The target was a GYD domain protein from Thiodiazotropha.

Target sequence: MSMHITLVNFTDQGIRNVKESPDRYEAFKVLAEQMGLTVMGVYYTVGHYDMVVILEGSDEAATAALLKVGSLGNIRTETMRAYSVEGMRKLVENL

Starting antibody Fv, numbered sequentially along each chain: VH: EVQLVESGGGLVQPGGSLRLSCAASGFTLSNAMMHWVRQAPGKGLEWVAYIIAALGLTDYADSVKGRFTISADTSKNTAYLQMNSLRAEDTAVYYCSRFHYGPESNTLIDYWGQGTLVTVSS VL: DIQMTQSPSSLSASVGDRVTITCRASQAISDYLAWYQQKPGKAPKLLIYAASNLASGVPSRFSGSGSGTDFTLTISSLQPEDFATYYCQSYLYYLTFGQGTKVEIK

A model of the two together, with the target as the first chain:
């Protein structure tokens, strides 16, 4: 299973309805698990991005889940494949 | 504190319709993934449908697709299963359910109603 | 679509026995597998999720193992209250139950 770090921005609709965001996250967590994803962490942030979500699961599942929630018009996302230090150690072991 | 109460079951003829209700308390239903699961007498469990009202998402088992509609009324904190074109094989106890991660242990907790019996008989 | 096959369909055991129930998925489901207990006239109750994690309030005599297509529920020392029917369920993409295993106490 792959690790994903998803950077989230609220759209205009999303920020106007930001009080609903924690509850929408709870529903997303349940949906994500049904789609074969594990939510490893979620944080609301201040700065260029509004949330960071850390997911473990297939690329296909992560993309599908984010498209489902994004289609509601509250968020836009940018997702990065990520590796732990241990994962990177294994990747470089035979260089 | 979390409770789910099903209602609306009964005897109906083939081709008929019924609407089941799942009244929820102790949480905001529209933000949960709500399921309907059924069990024919003496048989195993069969998933029927889910709804996440806040996300506008629903899905159905192939056996009921096109005949059953799951919905929610946020003002009543209630989910519904509209069952049309009922067949004998739809005879079952219908449960609504919800799954939730507990805040203290972060372990999964399940909530189920008591079930409501639907009998489709000529 | 994913089909779930349980074995055995039923079994009889004595209090204190180790009981093992197996479940096979028709295609790989990683660890997205749950086990449920259902007593007569009652709603199901979640025992295990993610193949091996105990649900809240479930006694430690219950354990689950497996990944991919082959999964096992074990009751290490059967108790009188464990008389029930047990179901596995895949929750990857679709929610599919196995046909059930009835555990009878001699």

All the structures and binding effects that follow were predicted by computation, and none was measured.

## Heavy-chain L55V

We began in CDR-H2, where L55V exchanged heavy-chain Leu55 for the shorter, beta-branched valine. The starting design had no reliable placement on the target, so we could not say what the leucine touched. The variant's affinity was estimated to be lower than that of the starting design. Its placement was uncertain too, which left the result tentative, and we kept leucine.

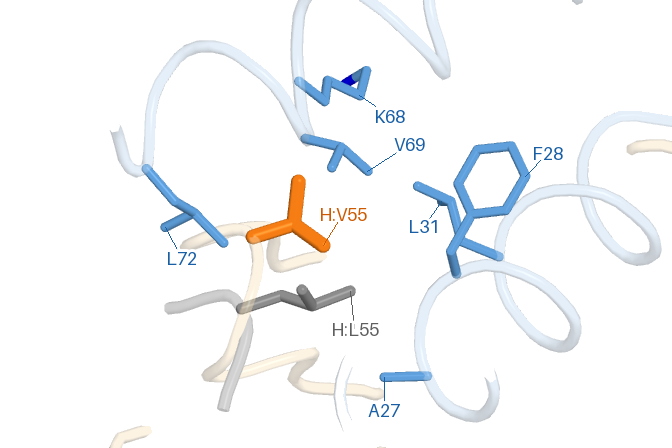
Heavy-chain L55V with target Ala27, Leu31, Val69 and Leu72, showing the old side chain in gray, the new one in orange and the target's residues in blue. Each close-up shows one of several predicted models, with close polar atoms joined by dashes; only those that persist from model to model count as bonds in the text.

## Light-chain Y91N

In CDR-L3, Y91N put a small amide in place of the aromatic ring of light-chain Tyr91, whose partners were likewise unknown. The change was predicted to hurt binding. Without a trustworthy model of either complex we had no contacts to explain that, and tyrosine stayed.

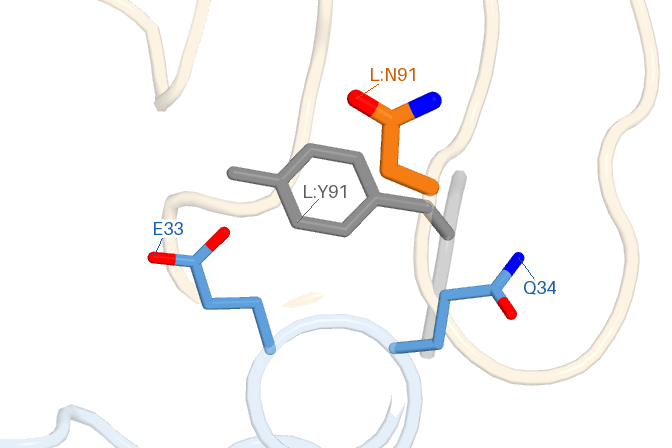
Light-chain Y91N with target Glu33 and Gln34.

## Light-chain Y32P

Y32P introduced proline at light-chain Tyr32 in CDR-L1, again with no dependable contacts to start from. Were it adopted, the target was expected to be held more weakly. Proline removes the phenolic ring and constrains the backbone, but this variant's docking was too uncertain to blame either effect. We set it aside.

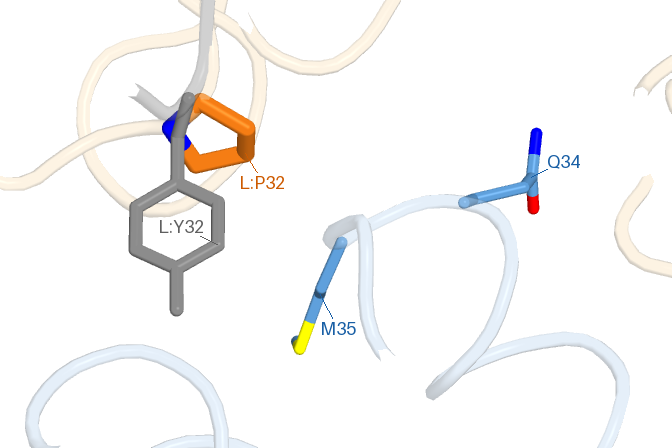
Light-chain Y32P with target Gln34 and Met35, the old binder superimposed on the new pose.

## Heavy-chain L55Q

Back at heavy-chain Leu55, its surroundings still unresolved, L55Q offered polar glutamine. In the prediction, this likely made the antibody a looser binder than the starting design. No convincing complex emerged, so we had only a hint that leucine suited this position better than valine or glutamine. The starting sequence remained the best design so far.

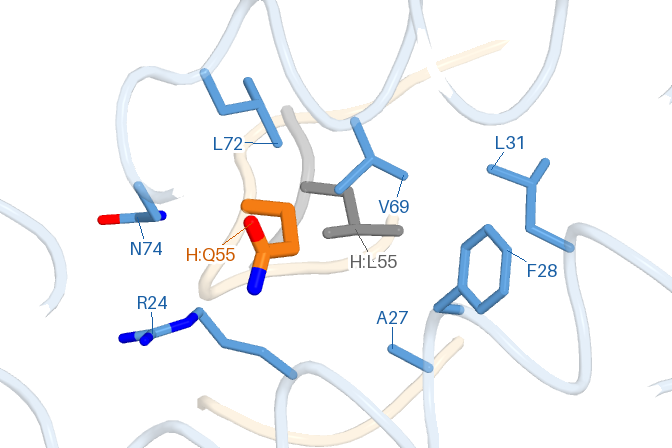
Heavy-chain L55Q with target Arg24, Ala27, Leu31, Val69 and Leu72.

## Heavy-chain G102D

Now to CDR-H3, where G102D gave heavy-chain Gly102 an acidic side chain. The glycine had no contacts we could trust. On this prediction, G102D made binding far stronger.

We now had a credible complex, in which Asp102 formed a salt bridge with target Lys29 and rested against target Glu33, on the same helix. The nearby like charge of that glutamate was presumably a cost. I would infer that the salt bridge outweighed it, though replacing a flexible glycine may also have steadied the loop. We carried G102D forward.

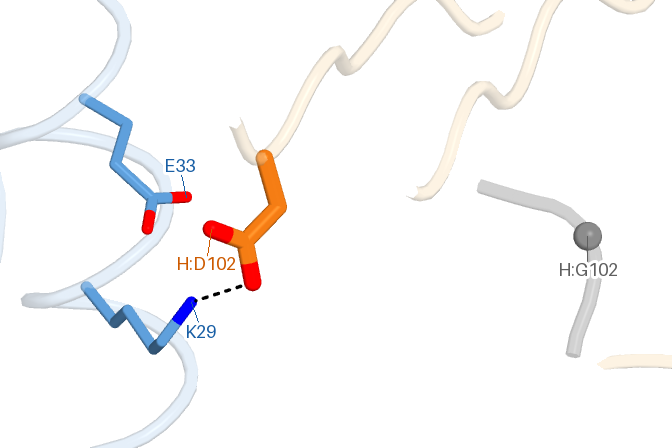
Heavy-chain G102D with target Lys29 and Glu33, the old binder superimposed on the new pose.

## Heavy-chain E104L

Further along that loop, E104L replaced heavy-chain Glu104, which only grazed the target strand at Thr38, Val39 and Met40. Against the target, this variant was predicted to perform better than the best design so far.

Leu104 packed against target Met40. A methionine offers nonpolar surface to a leucine but little to a carboxylate that must shed water to approach, which plausibly explained the gain. E104L joined G102D.

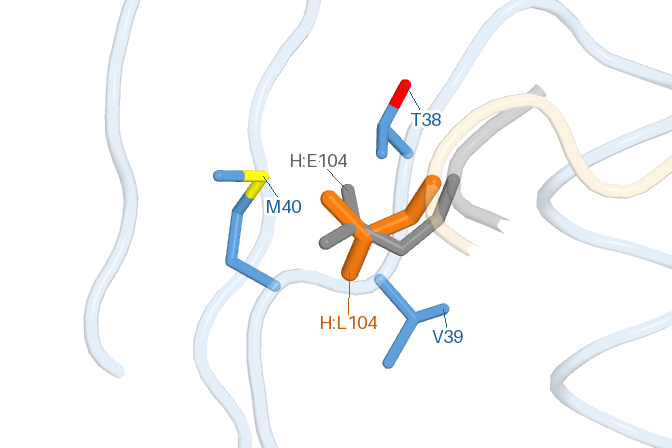
Heavy-chain E104L with target Thr38, Val39 and Met40.

## Light-chain L92E

L92E made the opposite exchange in CDR-L3, where light-chain Leu92 lay against target Met35. The variant's affinity was estimated to be far lower than that of the best design so far.

Glu92 found no lasting partner, and heavy-chain Leu57 also lost its contact with target Lys68. The likely lesson was the same as before: this target's methionines favored hydrophobic company over an acid. We retained Leu92.

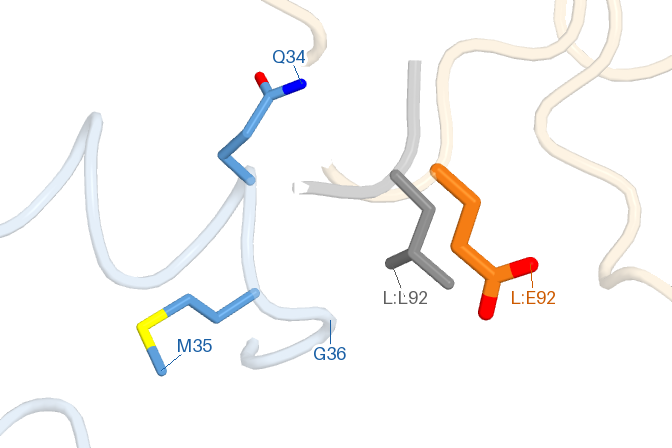
Light-chain L92E with target Gln34, Met35 and Gly36.

## Heavy-chain L55P

With L55P we could see the setting of heavy-chain Leu55: it sat against target Ala27, Leu31, Val69 and Leu72, a hydrophobic patch spanning two helices. The change was computed to hurt binding.

Pro55 reached only Ala27 and Leu72. Heavy-chain Met33 and Ile52 picked up target Val30, and heavy-chain Leu57 moved from target Lys68 to Ala27. Meanwhile, heavy-chain Asn31 lost its packing on target Asp23, and the Asp102 salt bridge broke. The patch seemed to need both reach and hydrophobicity, which would also account for short valine and polar glutamine. Leucine stayed.

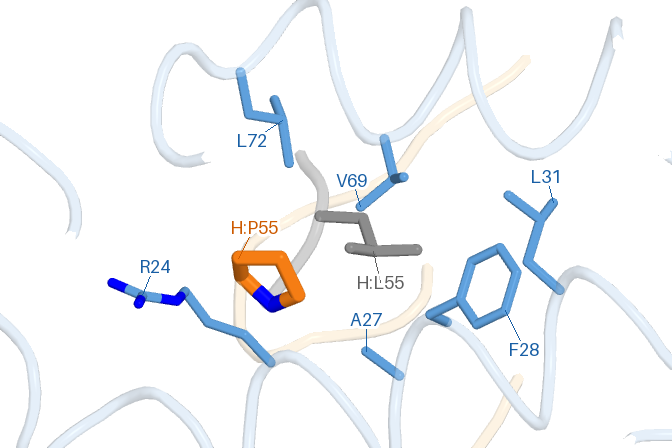
Heavy-chain L55P with target Ala27, Leu31, Val69 and Leu72.

## Heavy-chain Y101G

Y101G removed the side chain of heavy-chain Tyr101, a CDR-H3 residue that merely brushed target Glu33. With this substitution, the target was expected to be held more weakly.

Gly101 skimmed target Glu33 and Gln34. New contacts appeared: heavy-chain Met33 with target Val30, heavy-chain His100 with target Glu33, and a hydrogen bond from light-chain Tyr32 to the backbone of target Gly36. But heavy-chain Asn31 stopped packing on target Asp23 and Glu26, and Asp102 lost its salt bridge. Perhaps the tyrosine mattered by shaping the loop that presented its neighbor. We kept it.

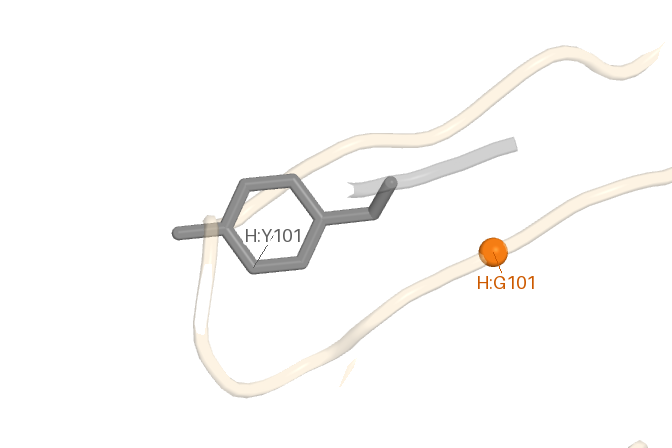
Heavy-chain Y101G, with no target residue near enough to be drawn.

## Light-chain Y93R

Y93R brought arginine to light-chain Tyr93 in CDR-L3, which packed on target Met35 and shared a backbone-to-backbone hydrogen bond with target Gln34. In the model, this likely made the binder neither tighter nor looser than the best design so far.

Arg93 preserved the hydrogen bond and gave up the packing. That suggested the main chain did the more important work here. With no clear gain, the substitution was not adopted.

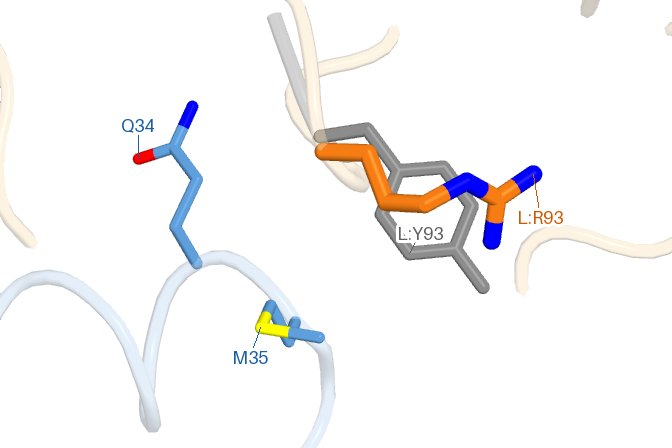
Light-chain Y93R with target Gln34 and Met35.

## Heavy-chain N31T

In CDR-H1, N31T replaced heavy-chain Asn31, which hydrogen-bonded to target Asp23 and packed against both Asp23 and Glu26. On this prediction, N31T made binding stronger.

Thr31 kept the packing but lost the hydrogen bond, so the contacts alone did not explain the improvement. An exposed hydrogen bond competes with water and may have been worth little, while the compact threonine may have fitted the helix better. We carried N31T forward with G102D and E104L.

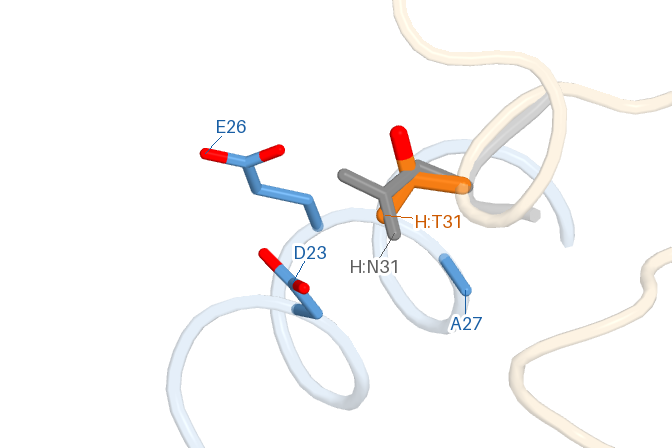
Heavy-chain N31T with target Asp23, Glu26 and Ala27.

## Heavy-chain Y50H

Y50H put a smaller ring at heavy-chain Tyr50 in CDR-H2, which made only glancing contact with target Lys68. Against the target, the variant was predicted to perform on par with the best design so far.

His50 had no persistent contact. Heavy-chain Leu57 gained target Leu31, while heavy-chain Leu55 lost target Arg24. Those shifts may have balanced out around a peripheral position, and we stayed with tyrosine.

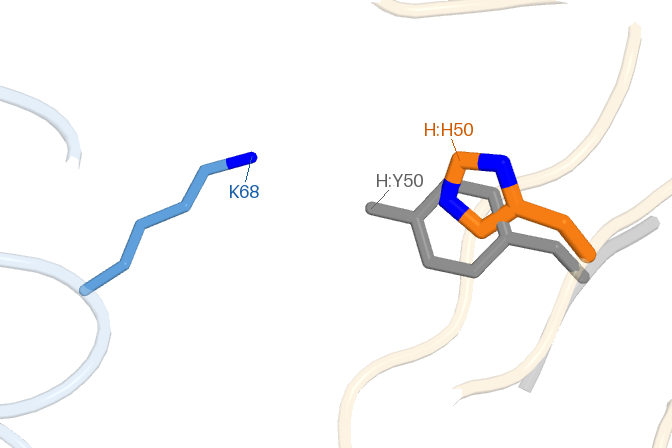
Heavy-chain Y50H with target Lys68.

## Heavy-chain S30N

S30N lengthened heavy-chain Ser30, a CDR-H1 residue with no consistent partner on the target. The variant's affinity was estimated to be close to that of the best design so far.

Asn30 just reached target Asp23, apparently too lightly to matter. We left serine in place.

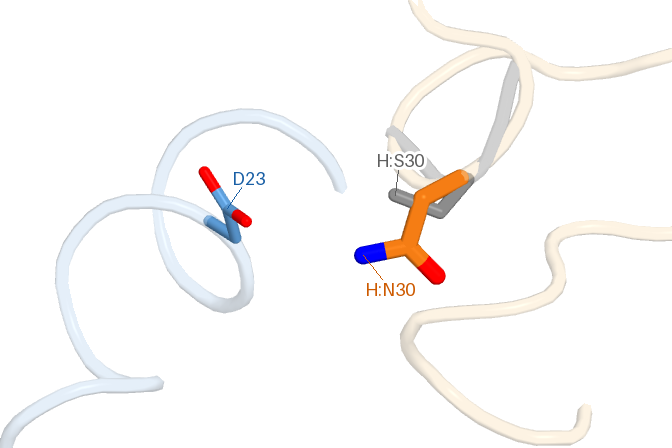
Heavy-chain S30N with target Asp23.

## Heavy-chain L57T

L57T substituted a smaller, more polar residue for heavy-chain Leu57, which leaned on target Lys68 from CDR-H2. The change was computed to be neutral for binding.

Thr57 still packed on Lys68, although heavy-chain Leu55 lost touch with target Arg24. A lysine is flexible and partly polar, so it could probably accommodate either partner. The best design so far was unchanged.

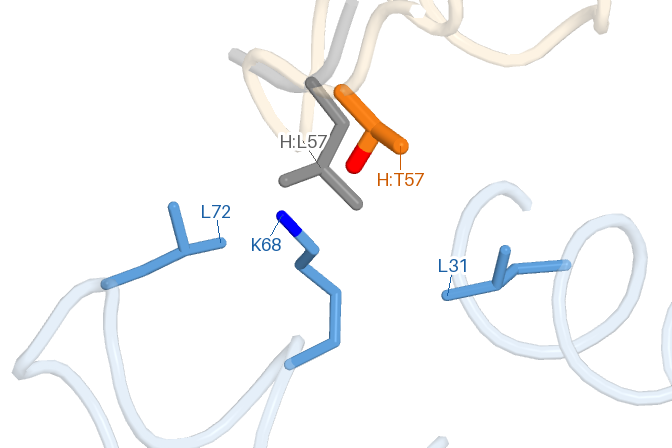
Heavy-chain L57T with target Leu31, Lys68 and Leu72.

## Heavy-chain I52N

Also in CDR-H2, I52N placed an amide at heavy-chain Ile52, which packed against target Ala27 and Leu31. Were it adopted, the target was expected to be held far more weakly.

Asn52 still touched Ala27 and hydrogen-bonded to its backbone, but both it and heavy-chain Leu55 lost target Leu31. Heavy-chain Ser30 gained a hydrogen bond to target Asp23, and a backbone hydrogen bond to target Gln34 was lost at light-chain Tyr91 and gained at light-chain Tyr93. New polar contacts apparently could not repay the lost hydrophobic cover on Leu31. We kept isoleucine.

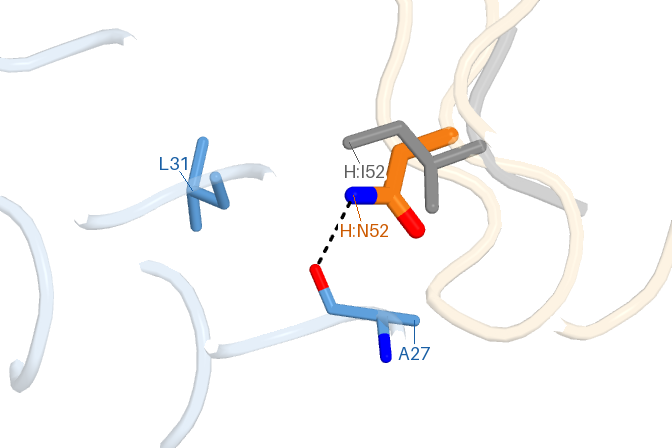
Heavy-chain I52N with target Ala27 and Leu31.

## What the predictions favored

The best design overall carried heavy-chain N31T, G102D and E104L. It had a confidently modelled interface and was predicted to bind far better than the starting design.

Final sequence: VH: EVQLVESGGGLVQPGGSLRLSCAASGFTLSTAMMHWVRQAPGKGLEWVAYIIAALGLTDYADSVKGRFTISADTSKNTAYLQMNSLRAEDTAVYYCSRFHYDPLSNTLIDYWGQGTLVTVSS VL: DIQMTQSPSSLSASVGDRVTITCRASQAISDYLAWYQQKPGKAPKLLIYAASNLASGVPSRFSGSGSGTDFTLTISSLQPEDFATYYCQSYLYYLTFGQGTKVEIK

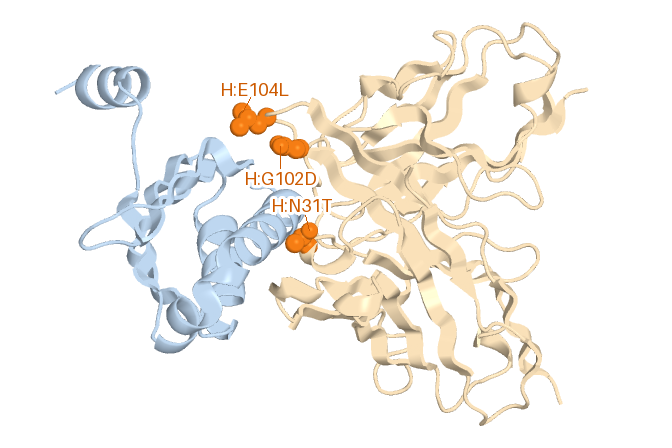
The whole final complex, with the target in pale blue, the binder in pale orange and the side chains that differ from the start as orange spheres.

So what did this target want? The predictions favored branched hydrophobic side chains at heavy-chain Ile52 and Leu55, covering target Ala27 and Leu31, with the leucine extending to Leu72. They favored a leucine on each of two target methionines, light-chain Leu92 on Met35 and heavy-chain Leu104 on Met40. They also favored an acid at heavy-chain Asp102 opposite target Lys29, with Tyr101 kept beside it, and compact heavy-chain Thr31 against target Asp23 and Glu26.

Hydrogen bonds filled out the modelled interface: heavy-chain His100 to target Glu33, light-chain Tyr32 to that residue's backbone, and the backbones of light-chain Tyr91 and Tyr93 to target Gln34. Both Tyr32 and Tyr91 seemed worth keeping, on tentative evidence. Heavy-chain positions 30, 50 and 57 and light-chain position 93 tolerated the substitution tried at each.

The predictions argued against acids facing the methionines, polar or shortened side chains on the patch around target Leu31, and glycine at heavy-chain position 101. Above all, they disfavored giving up that hydrophobic packing in exchange for a hydrogen bond.